# Study Guide: A Nanobody on a DUF5659 Domain

A tryptophan is the most distinctive residue of this site. Large and aromatic, it sits in a mostly greasy stretch of the target, between a leucine and an isoleucine. The target is a DUF5659 domain-containing protein from Candidatus Gottesmanbacteria, and the binder is a nanobody. Every structure and outcome here is computed; nothing has been measured in a laboratory.

Target sequence: MKTSDITLATTISLWILPEKIERIKNSNKVFFVYPENKKIDDIVEKYWRRELRVEPRSFFDQLRALKGQIYATE

Starting binder sequence: QVQLVETGGGLVQAGGSLRLSCATSGFTVSGQLSGWYRQAPGKERELVASINPLGNPFYADSVKGRFTISRDNAKNTISLEMNSLKPDDTAVYYCNIWISEPGPRGNWGQGTQVTVSS

Folding the sequences together gives this model.
Amino acid sequence: MKTSDITLATTISLWILPEKIERIKNSNKVFFVYPENKKIDDIVEKYWRRELRVEPRSFFDQLRALKGQIYATE
Amino acid sequence: QVQLVETGGGLVQAGGSLRLSCATSGFTVSGQLSGWYRQAPGKERELVASINPLGNPFYADSVKGRFTISRDNAKNTISLEMNSLKPDDTAVYYCNIWISEPGPRGNWGQGTQVTVSS
Repeated sequence: MKTSDITLATTISLWILPEKIERIKNSNKVFFVYPENKKIDDIVEKYWRRELRVEPRSFFDQLRALKGQIYATE
Repeated sequence: QVQLVETGGGLVQAGGSLRLSCATSGFTVSGQLSGWYRQAPGKERELVASINPLGNPFYADSVKGRFTISRDNAKNTISLEMNSLKPDDTAVYYCNIWISEPGPRGNWGQGTQVTVSS
């Protein structure tokens, strides 16, 4: 599973580490790559159905962590 | 400067147990998403387990029920208890932690070898 949506990636990353970050060639855009797993599929489904509940400071901290990793990627 | 040192690997017979430890320095493990990866010869590195800031674990399907991840905030360590080991668990195991200010090459250590004989 991979996504360039930082909000979805931050949401998944509250539970599961990304396997890697892939940079799109000649772009500032990246993909966050996660393992194929039913737990991840369930998180993504609940995310789109607006059924997830998250601790807001943990979400913000994880968002900053992912953004920091993007800027470190070259 | 974040540093990660994996220990606890070794040679064990199938059905045996090992406990891996990840000593961390340069940051506090509490409140951080962290985990264990492994890489077998000729294969890509894969996520084995992670533990979120609240202590909720995730396990890859291949290890669920056999491995337990934990975090000790007082010792600033992350551990992986591996039970019912199989030859397919043979790999170099790495810990990693995703933080807002990572080093230039991320936060990978040298890893620790786990070899499971039949």

Residue numbers run sequentially along each chain. In the starting model, the binder's framework residues Tyr37 and Leu47 pack on target Leu17 and Glu19. In CDR2, Ser50 and Asn52 hydrogen-bond to the backbone of target Trp15 and Leu14, while Phe58 packs on Ile16 and Asn37. In CDR3, Trp98 spreads over Leu17, Pro18, Ile21, Leu66 and Gln69. This design is the first baseline; a variant replaces it only if predicted to be better.

## L33I/S50A

Binder Leu33, in CDR1, packs on target Ser13 and Leu17. Ser50, in CDR2, packs on Leu17 and hydrogen-bonds to the backbone of Trp15. What happens when they become isoleucine and alanine?

Result: The variant is predicted to be strongly deleterious, and the baseline stays. The model finds no dependable placement, so new contacts cannot be read. Either replacement, or both, may be responsible.

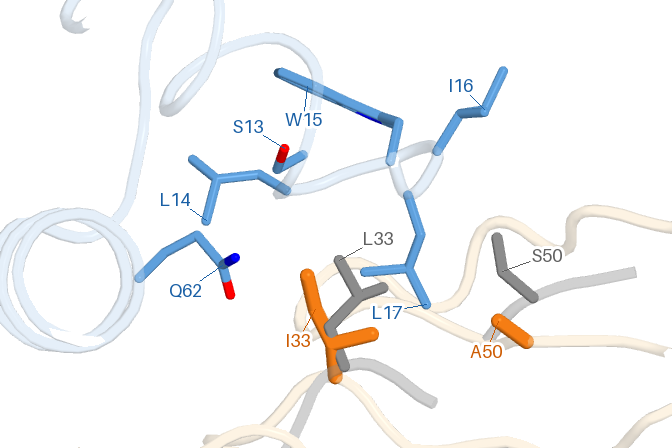
Close-up of L33I/S50A, old side chains gray, new ones orange and target residues blue, including Ser13, Trp15 and Leu17. These views use one predicted model apiece and draw its polar contacts as dashes; the text counts only contacts that most of the models share.

## L54Q/F58Y/W98L

Leu54 in CDR2 has no steady target contact, Phe58 packs on Ile16 and Asn37, and Trp98 covers the broad CDR3 patch described above. How does the binder fare with glutamine, tyrosine and leucine here?

Result: This variant is predicted to be beneficial, and all three replacements carry forward. Gln54 only grazes Leu14, and Tyr58 adds Pro35 to its contacts. Leu98 gives up Leu17, Pro18 and Ile21 but packs on Ala65, Leu66 and Gln69. A smaller greasy side chain may suit that spot, though the gain belongs to the trio.

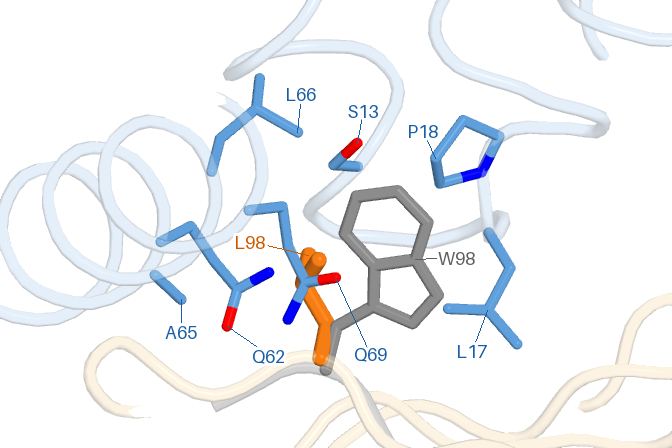
Close-up of W98L, with target residues including Leu17, Pro18, Leu66 and Gln69.

## S50D/Y58G/S100P

In the new baseline, Ser50 packs on Leu17, Tyr58 on Ile16, Pro35 and Asn37, and CDR3 residue Ser100 on Arg64. Can aspartate, glycine and proline take over?

Result: The combination is predicted to be strongly deleterious, so the baseline is unchanged. No trustworthy pose emerges. Glycine has no side chain to pack with, a likely part of the problem, but the other two replacements are not cleared.

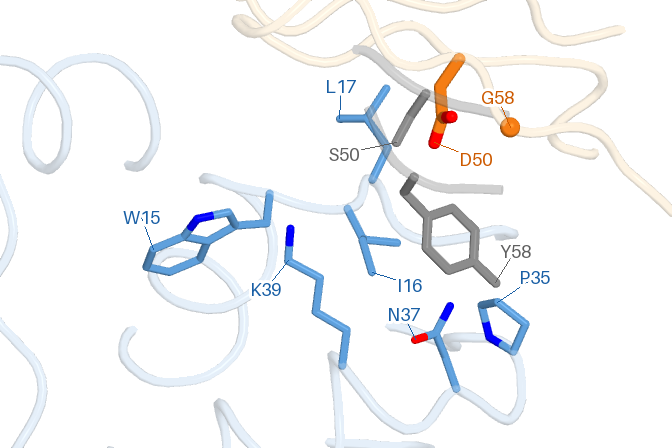
Close-up of S50D/Y58G, with target residues including Ile16, Leu17, Pro35 and Asn37.

## S34D/Y58W

Binder Ser34, in CDR1, lies lightly against Leu17, and Tyr58 still packs on Ile16, Pro35 and Asn37. What do a negative charge at 34 and a larger aromatic ring at 58 do?

Result: Together they are predicted to be strongly deleterious; neither is kept. The binding pose is again unreliable. Placing a charge beside greasy Leu17 is a plausible cost, but the bulkier tryptophan could equally be at fault.

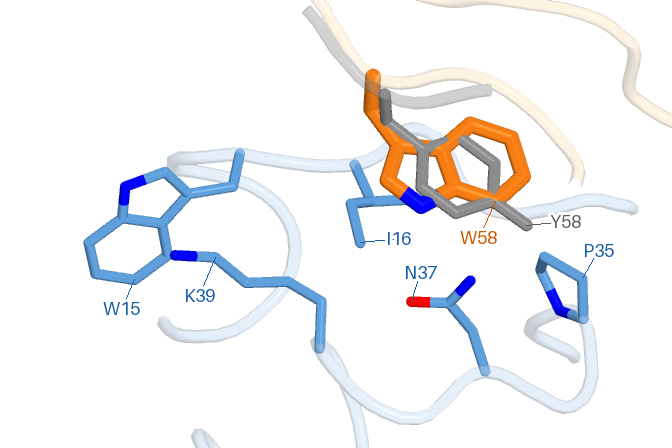
Close-up of Y58W, with target residues including Ile16, Pro35 and Asn37.

## R105K

Arg105, near the end of CDR3, makes no steady contact with the target. Does it matter if lysine, another positively charged residue, takes its place?

Result: This single replacement is predicted to be beneficial, and Lys105 joins the baseline. Because it is made alone, the gain is its own. Lys105 has no steady contact either, so the contacts leave the improvement unexplained.

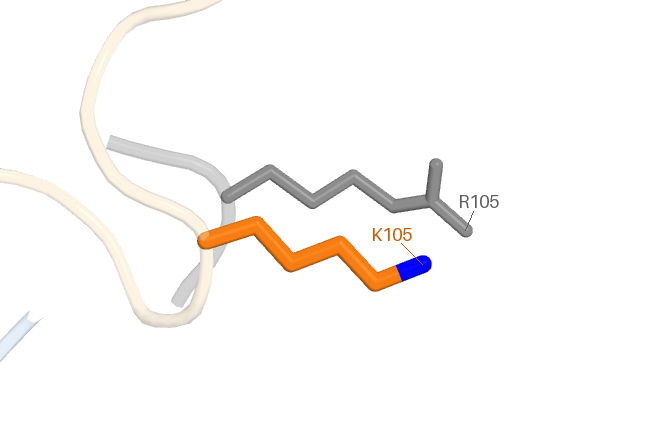
Close-up of R105K, where no target residue is close enough to be drawn.

## L33F/Y58L

Leu33 now packs on Ser13, Ile16 and Leu17, and Tyr58 on Ile16, Pro35 and Asn37. What if the aromatic ring goes to position 33 and the leucine to 58?

Result: The swap is predicted to be strongly deleterious, and the baseline holds. With no confident placement, the new contacts are unknown. Losing the ring at 58 may hurt, but so may the bulkier Phe33.

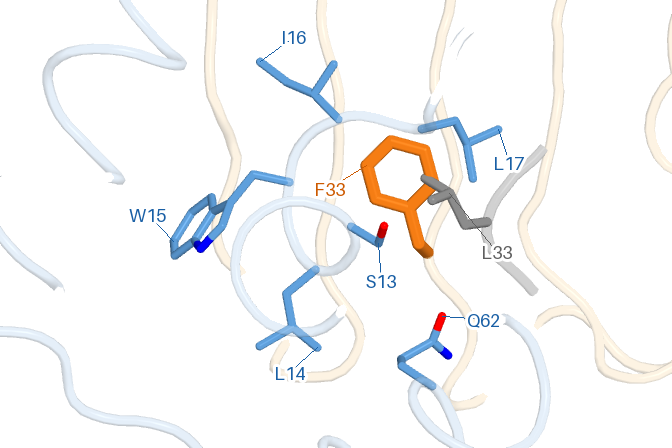
Close-up of L33F, with target residues including Ser13, Ile16 and Leu17.

## Y58F/P104Y

Tyr58 keeps its contacts with Ile16, Pro35 and Asn37, while CDR3 residue Pro104 just grazes Ala72. How does the binder respond to phenylalanine and tyrosine?

Result: The pair is predicted to be beneficial and is carried forward. Phe58 touches the same three residues, so the tyrosine hydroxyl seems unnecessary for that packing. Tyr104 brushes Gln69, and Lys105 now packs on Ala72, while Pro102 loses its packing on Gly68, Gln69 and Ala72. These mixed changes do not clearly explain the gain.

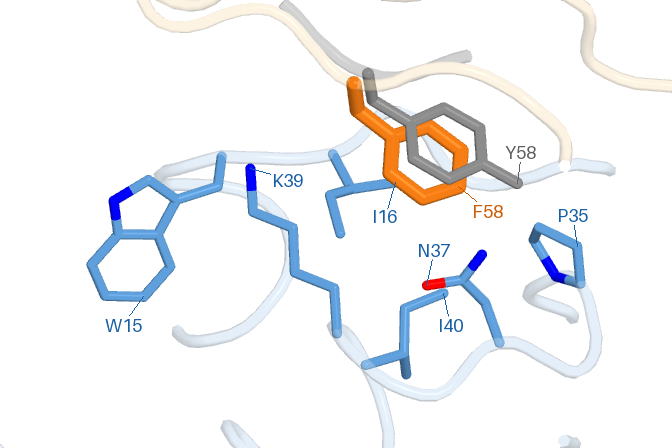
Close-up of Y58F, with target residues including Ile16, Pro35 and Asn37.

## G35Y/N96G/K105E

Gly35 in CDR1 and Asn96 in CDR3 both lie lightly against Leu17, and Lys105 packs on Ala72. Can the binder absorb a large ring, a lost side chain and a reversed charge?

Result: The variant is predicted to be strongly deleterious, leaving the baseline as it was. The model cannot place it reliably. Tyrosine adds much bulk where glycine had no side chain, a possible source of crowding, but the three effects cannot be separated.

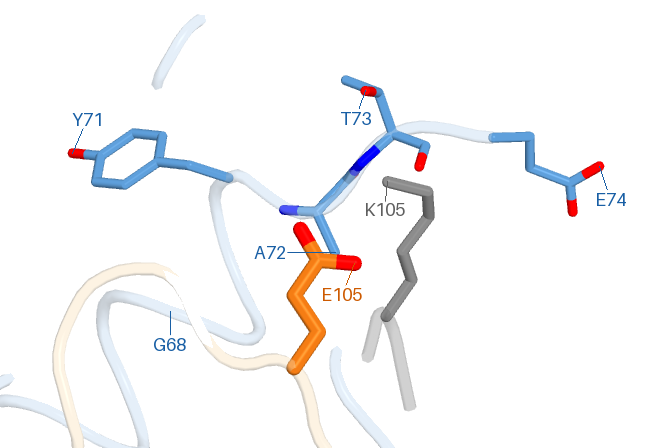
Close-up of K105E, the variant laid onto the earlier design's pose, with target residues including Gly68, Tyr71 and Ala72.

## S50M/N52W

Ser50 packs on Leu17 and hydrogen-bonds to the backbone of Trp15; Asn52 packs on Trp15 and hydrogen-bonds to the backbone of Leu14. Would larger, greasier methionine and tryptophan serve better?

Result: They are predicted to be strongly deleterious together, and the small polar pair stays. No pose is firm enough to interpret. Added bulk is a plausible cause, though it could not account for the earlier failure containing S50A.

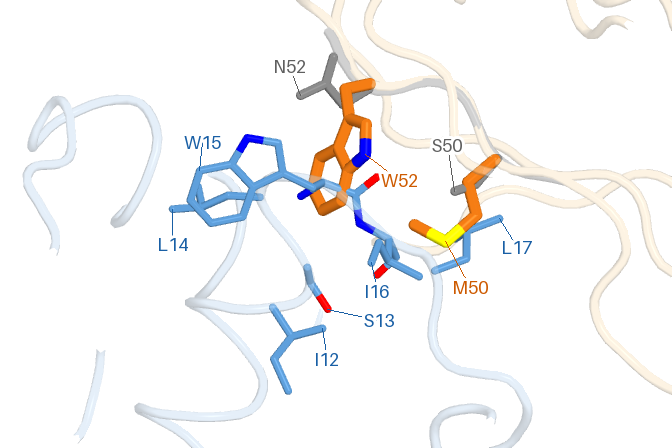
Close-up of S50M/N52W, the variant laid onto the earlier design's pose, with target residues including Leu14, Trp15 and Leu17.

## F58Y/L98W/S100A

Phe58 packs on Ile16, Pro35 and Asn37, and Leu98 on Ala65, Leu66 and Gln69. Ser100 lightly touches Arg64, Ala65 and Gly68. What follows when tyrosine and tryptophan return and alanine replaces the serine?

Result: The trio is predicted to be strongly deleterious, and none of it is kept. Tyr58 holds the same contacts, Trp98 again reaches Leu17, Pro18 and Ile21, and Ala100 packs on Arg64. Wider contact does not guarantee a better prediction. The large Trp98 may fit poorly, but it is not tested alone.

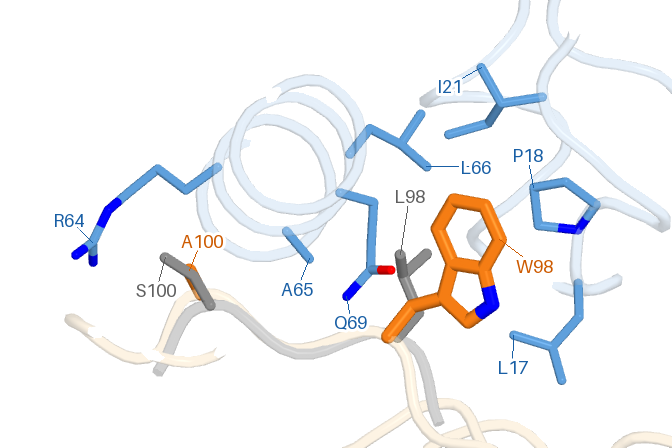
Close-up of L98W/S100A, with target residues including Leu17, Pro18, Arg64 and Gln69.

## F58L

Phe58 packs on Ile16, Pro35 and Asn37. If only this residue changes, does a greasy side chain without a ring suffice?

Result: On its own, F58L is predicted to be strongly deleterious, so Phe58 stays. Leu58 keeps Ile16 and gains Lys39 but leaves Pro35 and Asn37. Elsewhere, the binder's Glu44 loses its salt bridge with Lys20, and Tyr37 shifts its hydrogen bond from the backbone of Pro18 to that of Leu17. Greasiness alone seems insufficient; the aromatic ring probably matters.

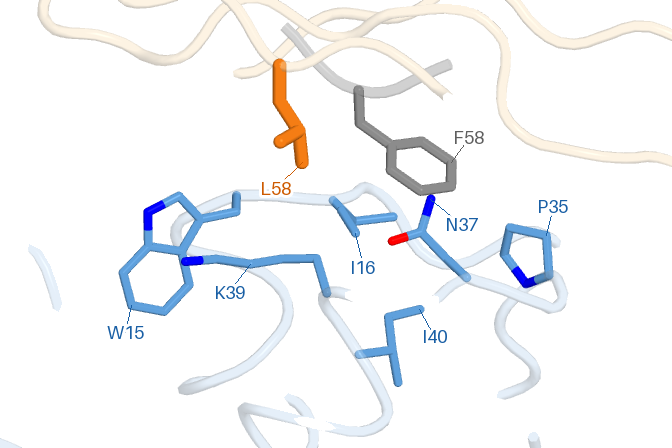
Close-up of F58L, with target residues including Ile16, Pro35, Asn37 and Lys39.

## S34G/P57I

Ser34 lightly touches Leu17. Pro57, in CDR2, uses its own backbone to hydrogen-bond with Lys39. What do glycine and isoleucine change?

Result: The variant is predicted to be deleterious, and the baseline remains. Gly34 still grazes Leu17, but Ile57 has no steady contact. The binder's Asp61 also loses its hydrogen bond to Asn37, and Leu98 its packing on Ala65 and Leu66. Losing these contacts may outweigh new ones from Asn56 to Trp15 and Asn96 to Gln69.

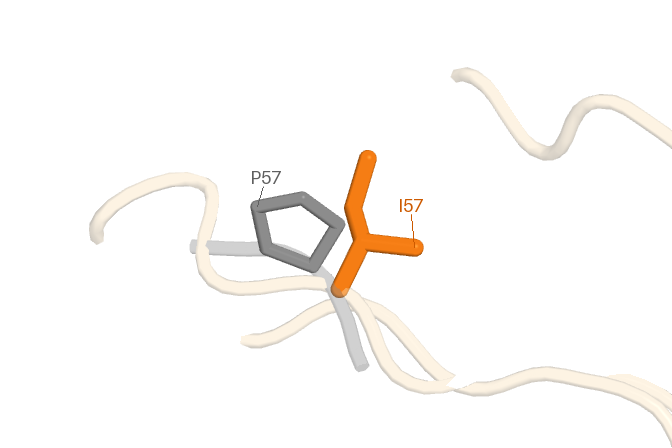
Close-up of P57I, where no target residue is close enough to be drawn.

## L33N/Y104I

Leu33 packs on Ser13, Ile16 and Leu17, and Tyr104 brushes Gln69. How well do a polar residue at 33 and a greasy one at 104 substitute?

Result: They are predicted to be strongly deleterious as a pair and are dropped. Asn33 hydrogen-bonds to the backbone of Ser13 and still packs on Leu17, but not on Ile16. Ile104 has no steady contact, and Lys105 leaves Ala72. Polar asparagine may suit this greasy pocket less well, though Y104I shares the blame.

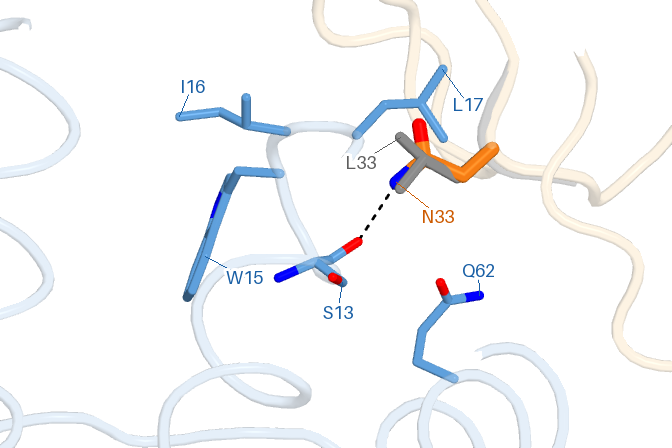
Close-up of L33N, with target residues including Ser13, Ile16 and Leu17.

## N96Y/I99T

Asn96 grazes Leu17, and its CDR3 neighbor Ile99 lies lightly against Ala65 and Gln69. Do tyrosine and threonine make more of these positions?

Result: The variant is predicted to be deleterious, and the baseline stands. Yet Tyr96 packs on Leu17 and hydrogen-bonds to Gln69, and the backbone of Thr99 also hydrogen-bonds to Gln69. Leu47 loses Pro35 and Lys105 loses Ala72, but the contacts do not settle why the balance is unfavorable.

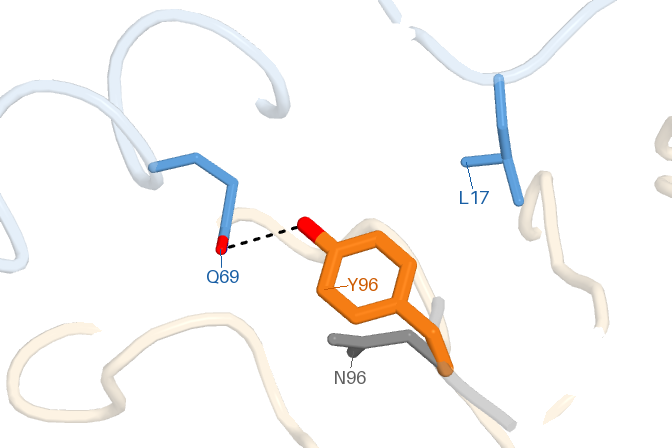
Close-up of N96Y, with target residues Leu17 and Gln69.

## Q54G/L98W/K105R

Gln54 grazes Leu14 and Ser58, Leu98 packs on Ala65, Leu66 and Gln69, and Lys105 packs on Ala72. What if glycine, tryptophan and arginine occupy these positions?

Result: The combination is predicted to be strongly deleterious and is not adopted. Gly54 has no steady contact, Arg105 only brushes Ala72, and Trp98 returns to Leu17, Pro18 and Ile21. Tryptophan's size may again be a burden, but the other replacements prevent a firm assignment.

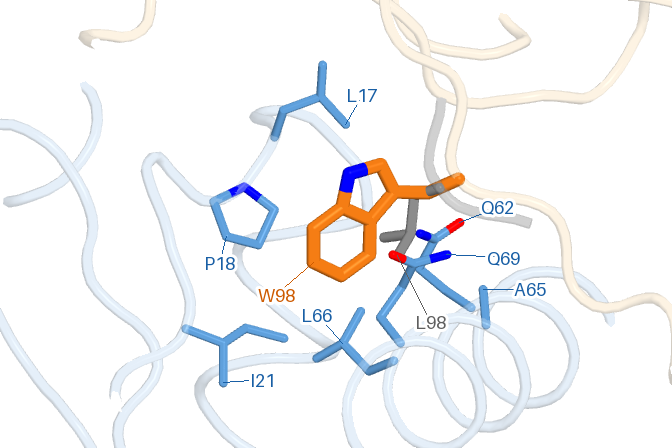
Close-up of L98W, with target residues including Leu17, Pro18, Ile21 and Gln69.

## I97S/Y104L

The backbone of CDR3 residue Ile97 hydrogen-bonds to Gln69, and Tyr104 brushes the same target residue. What happens with serine and leucine?

Result: The pair is predicted to be beneficial, and both replacements enter the baseline. Ser97 has no steady contact, but Leu104 packs on Pro18 and Ile21, and its backbone hydrogen-bonds to Gln69. The backbones of Ser100, Pro102 and Lys105 now do so too. Greasy Leu104 matches its greasy neighbors, a likely help, though I97S is not separated from it.

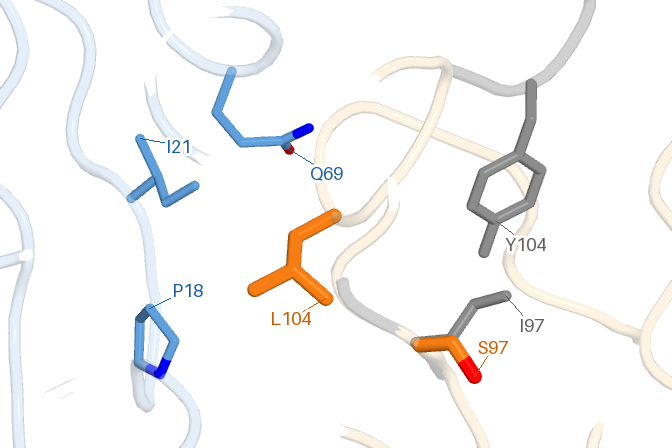
Close-up of I97S/Y104L, the old binder laid onto the new pose, with target residues Pro18, Ile21 and Gln69.

## P57E/S100I

The backbones of Pro57 and Ser100 hydrogen-bond to Lys39 and Gln69, respectively. Can glutamate and isoleucine replace them?

Result: This variant is predicted to be deleterious, and the baseline is retained. Glu57 keeps the backbone bond to Lys39. Ile100 packs on Arg64 and Ala65 but loses the bond to Gln69, as does Pro102; Leu104 also leaves Ile21. Weaker engagement of Gln69 is a plausible reason, without clearing P57E.

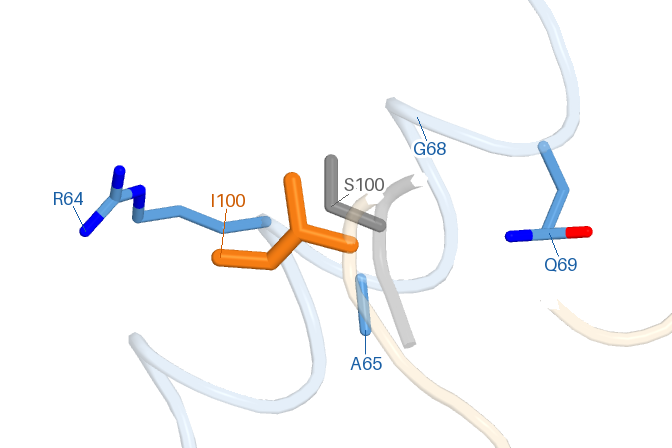
Close-up of S100I, with target residues Arg64, Ala65, Gly68 and Gln69.

## S50A/P102L

Ser50 packs on Leu17, and the backbone of Pro102 hydrogen-bonds to Gln69. Are alanine and leucine acceptable here?

Result: Together they are predicted to be strongly deleterious, so neither is carried forward. The model gives no dependable pose. Leucine lacks proline's rigid ring, which might unsettle the loop, but S50A could also contribute.

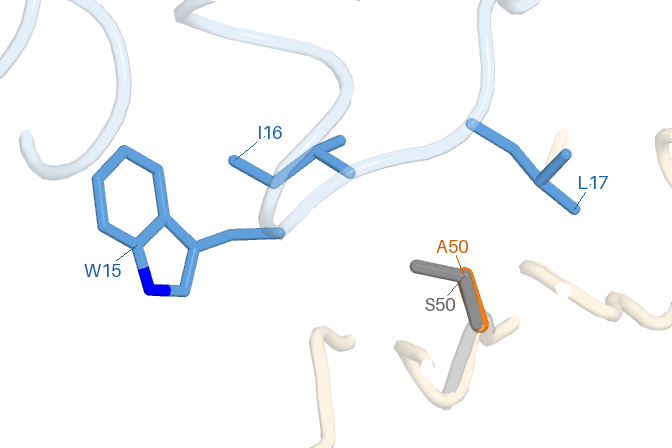
Close-up of S50A, the variant laid onto the earlier design's pose, with target residues Trp15, Ile16 and Leu17.

## S50R/L104Q

Ser50 packs on Leu17; Leu104 packs on Pro18 and Ile21, with a backbone hydrogen bond to Gln69. What do a long charged residue and a polar one do?

Result: The variant is predicted to be strongly deleterious, and the baseline is kept. Its placement is too uncertain to read. Both replacements put polar groups near greasy target residues, a likely mismatch, but their shares are unknown.

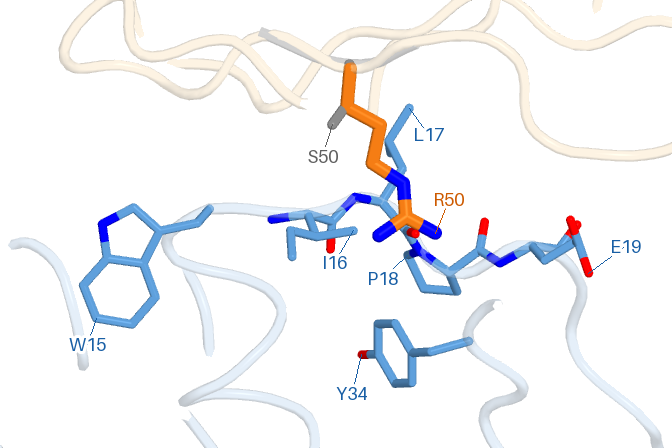
Close-up of S50R, the variant laid onto the earlier design's pose, with target residues including Trp15, Leu17 and Glu19.

## The best design

The best design is the baseline set by I97S/Y104L. Relative to the starting binder it carries L54Q, I97S, W98L, P104L and R105K; position 58 is phenylalanine again. It is predicted to be strongly beneficial compared with the start.

Final binder sequence: QVQLVETGGGLVQAGGSLRLSCATSGFTVSGQLSGWYRQAPGKERELVASINPQGNPFYADSVKGRFTISRDNAKNTISLEMNSLKPDDTAVYYCNSLISEPGLKGNWGQGTQVTVSS

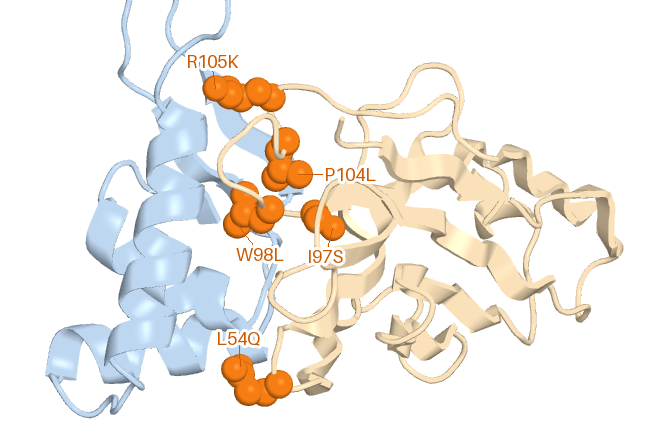
The whole final complex, target pale blue and binder pale orange, with side chains that differ from the start as orange spheres.

## What this target wants from a binder

The predictions favor an aromatic residue at position 58, against Ile16, Pro35 and Asn37. Phenylalanine and tyrosine both appear in improved designs, and F58L fails alone. Tryptophan fails only alongside S34D, so its case is open.

They also favor leucine at 33, facing Ser13, Ile16 and Leu17, and small, polar serine at 50, beside Leu17. Every replacement tried at either position fares badly, but always with a partner, so these are cautions rather than proofs.

In CDR3, leucine is favored at 98, near Leu66 and Gln69; both returns to tryptophan fail in combinations. Leucine at 104 suits Pro18 and Ile21, while isoleucine and glutamine there appear only in failed pairs. Lysine at 105 has the clearest support, since R105K helps alone, although its contacts do not say why.

Gln69 is best met by several backbone hydrogen bonds from CDR3, so replacements at Ser100 and Pro102 deserve care. Avoid bulk or charge beside Leu17 unless tested singly, and do not equate more contacts with a better binder.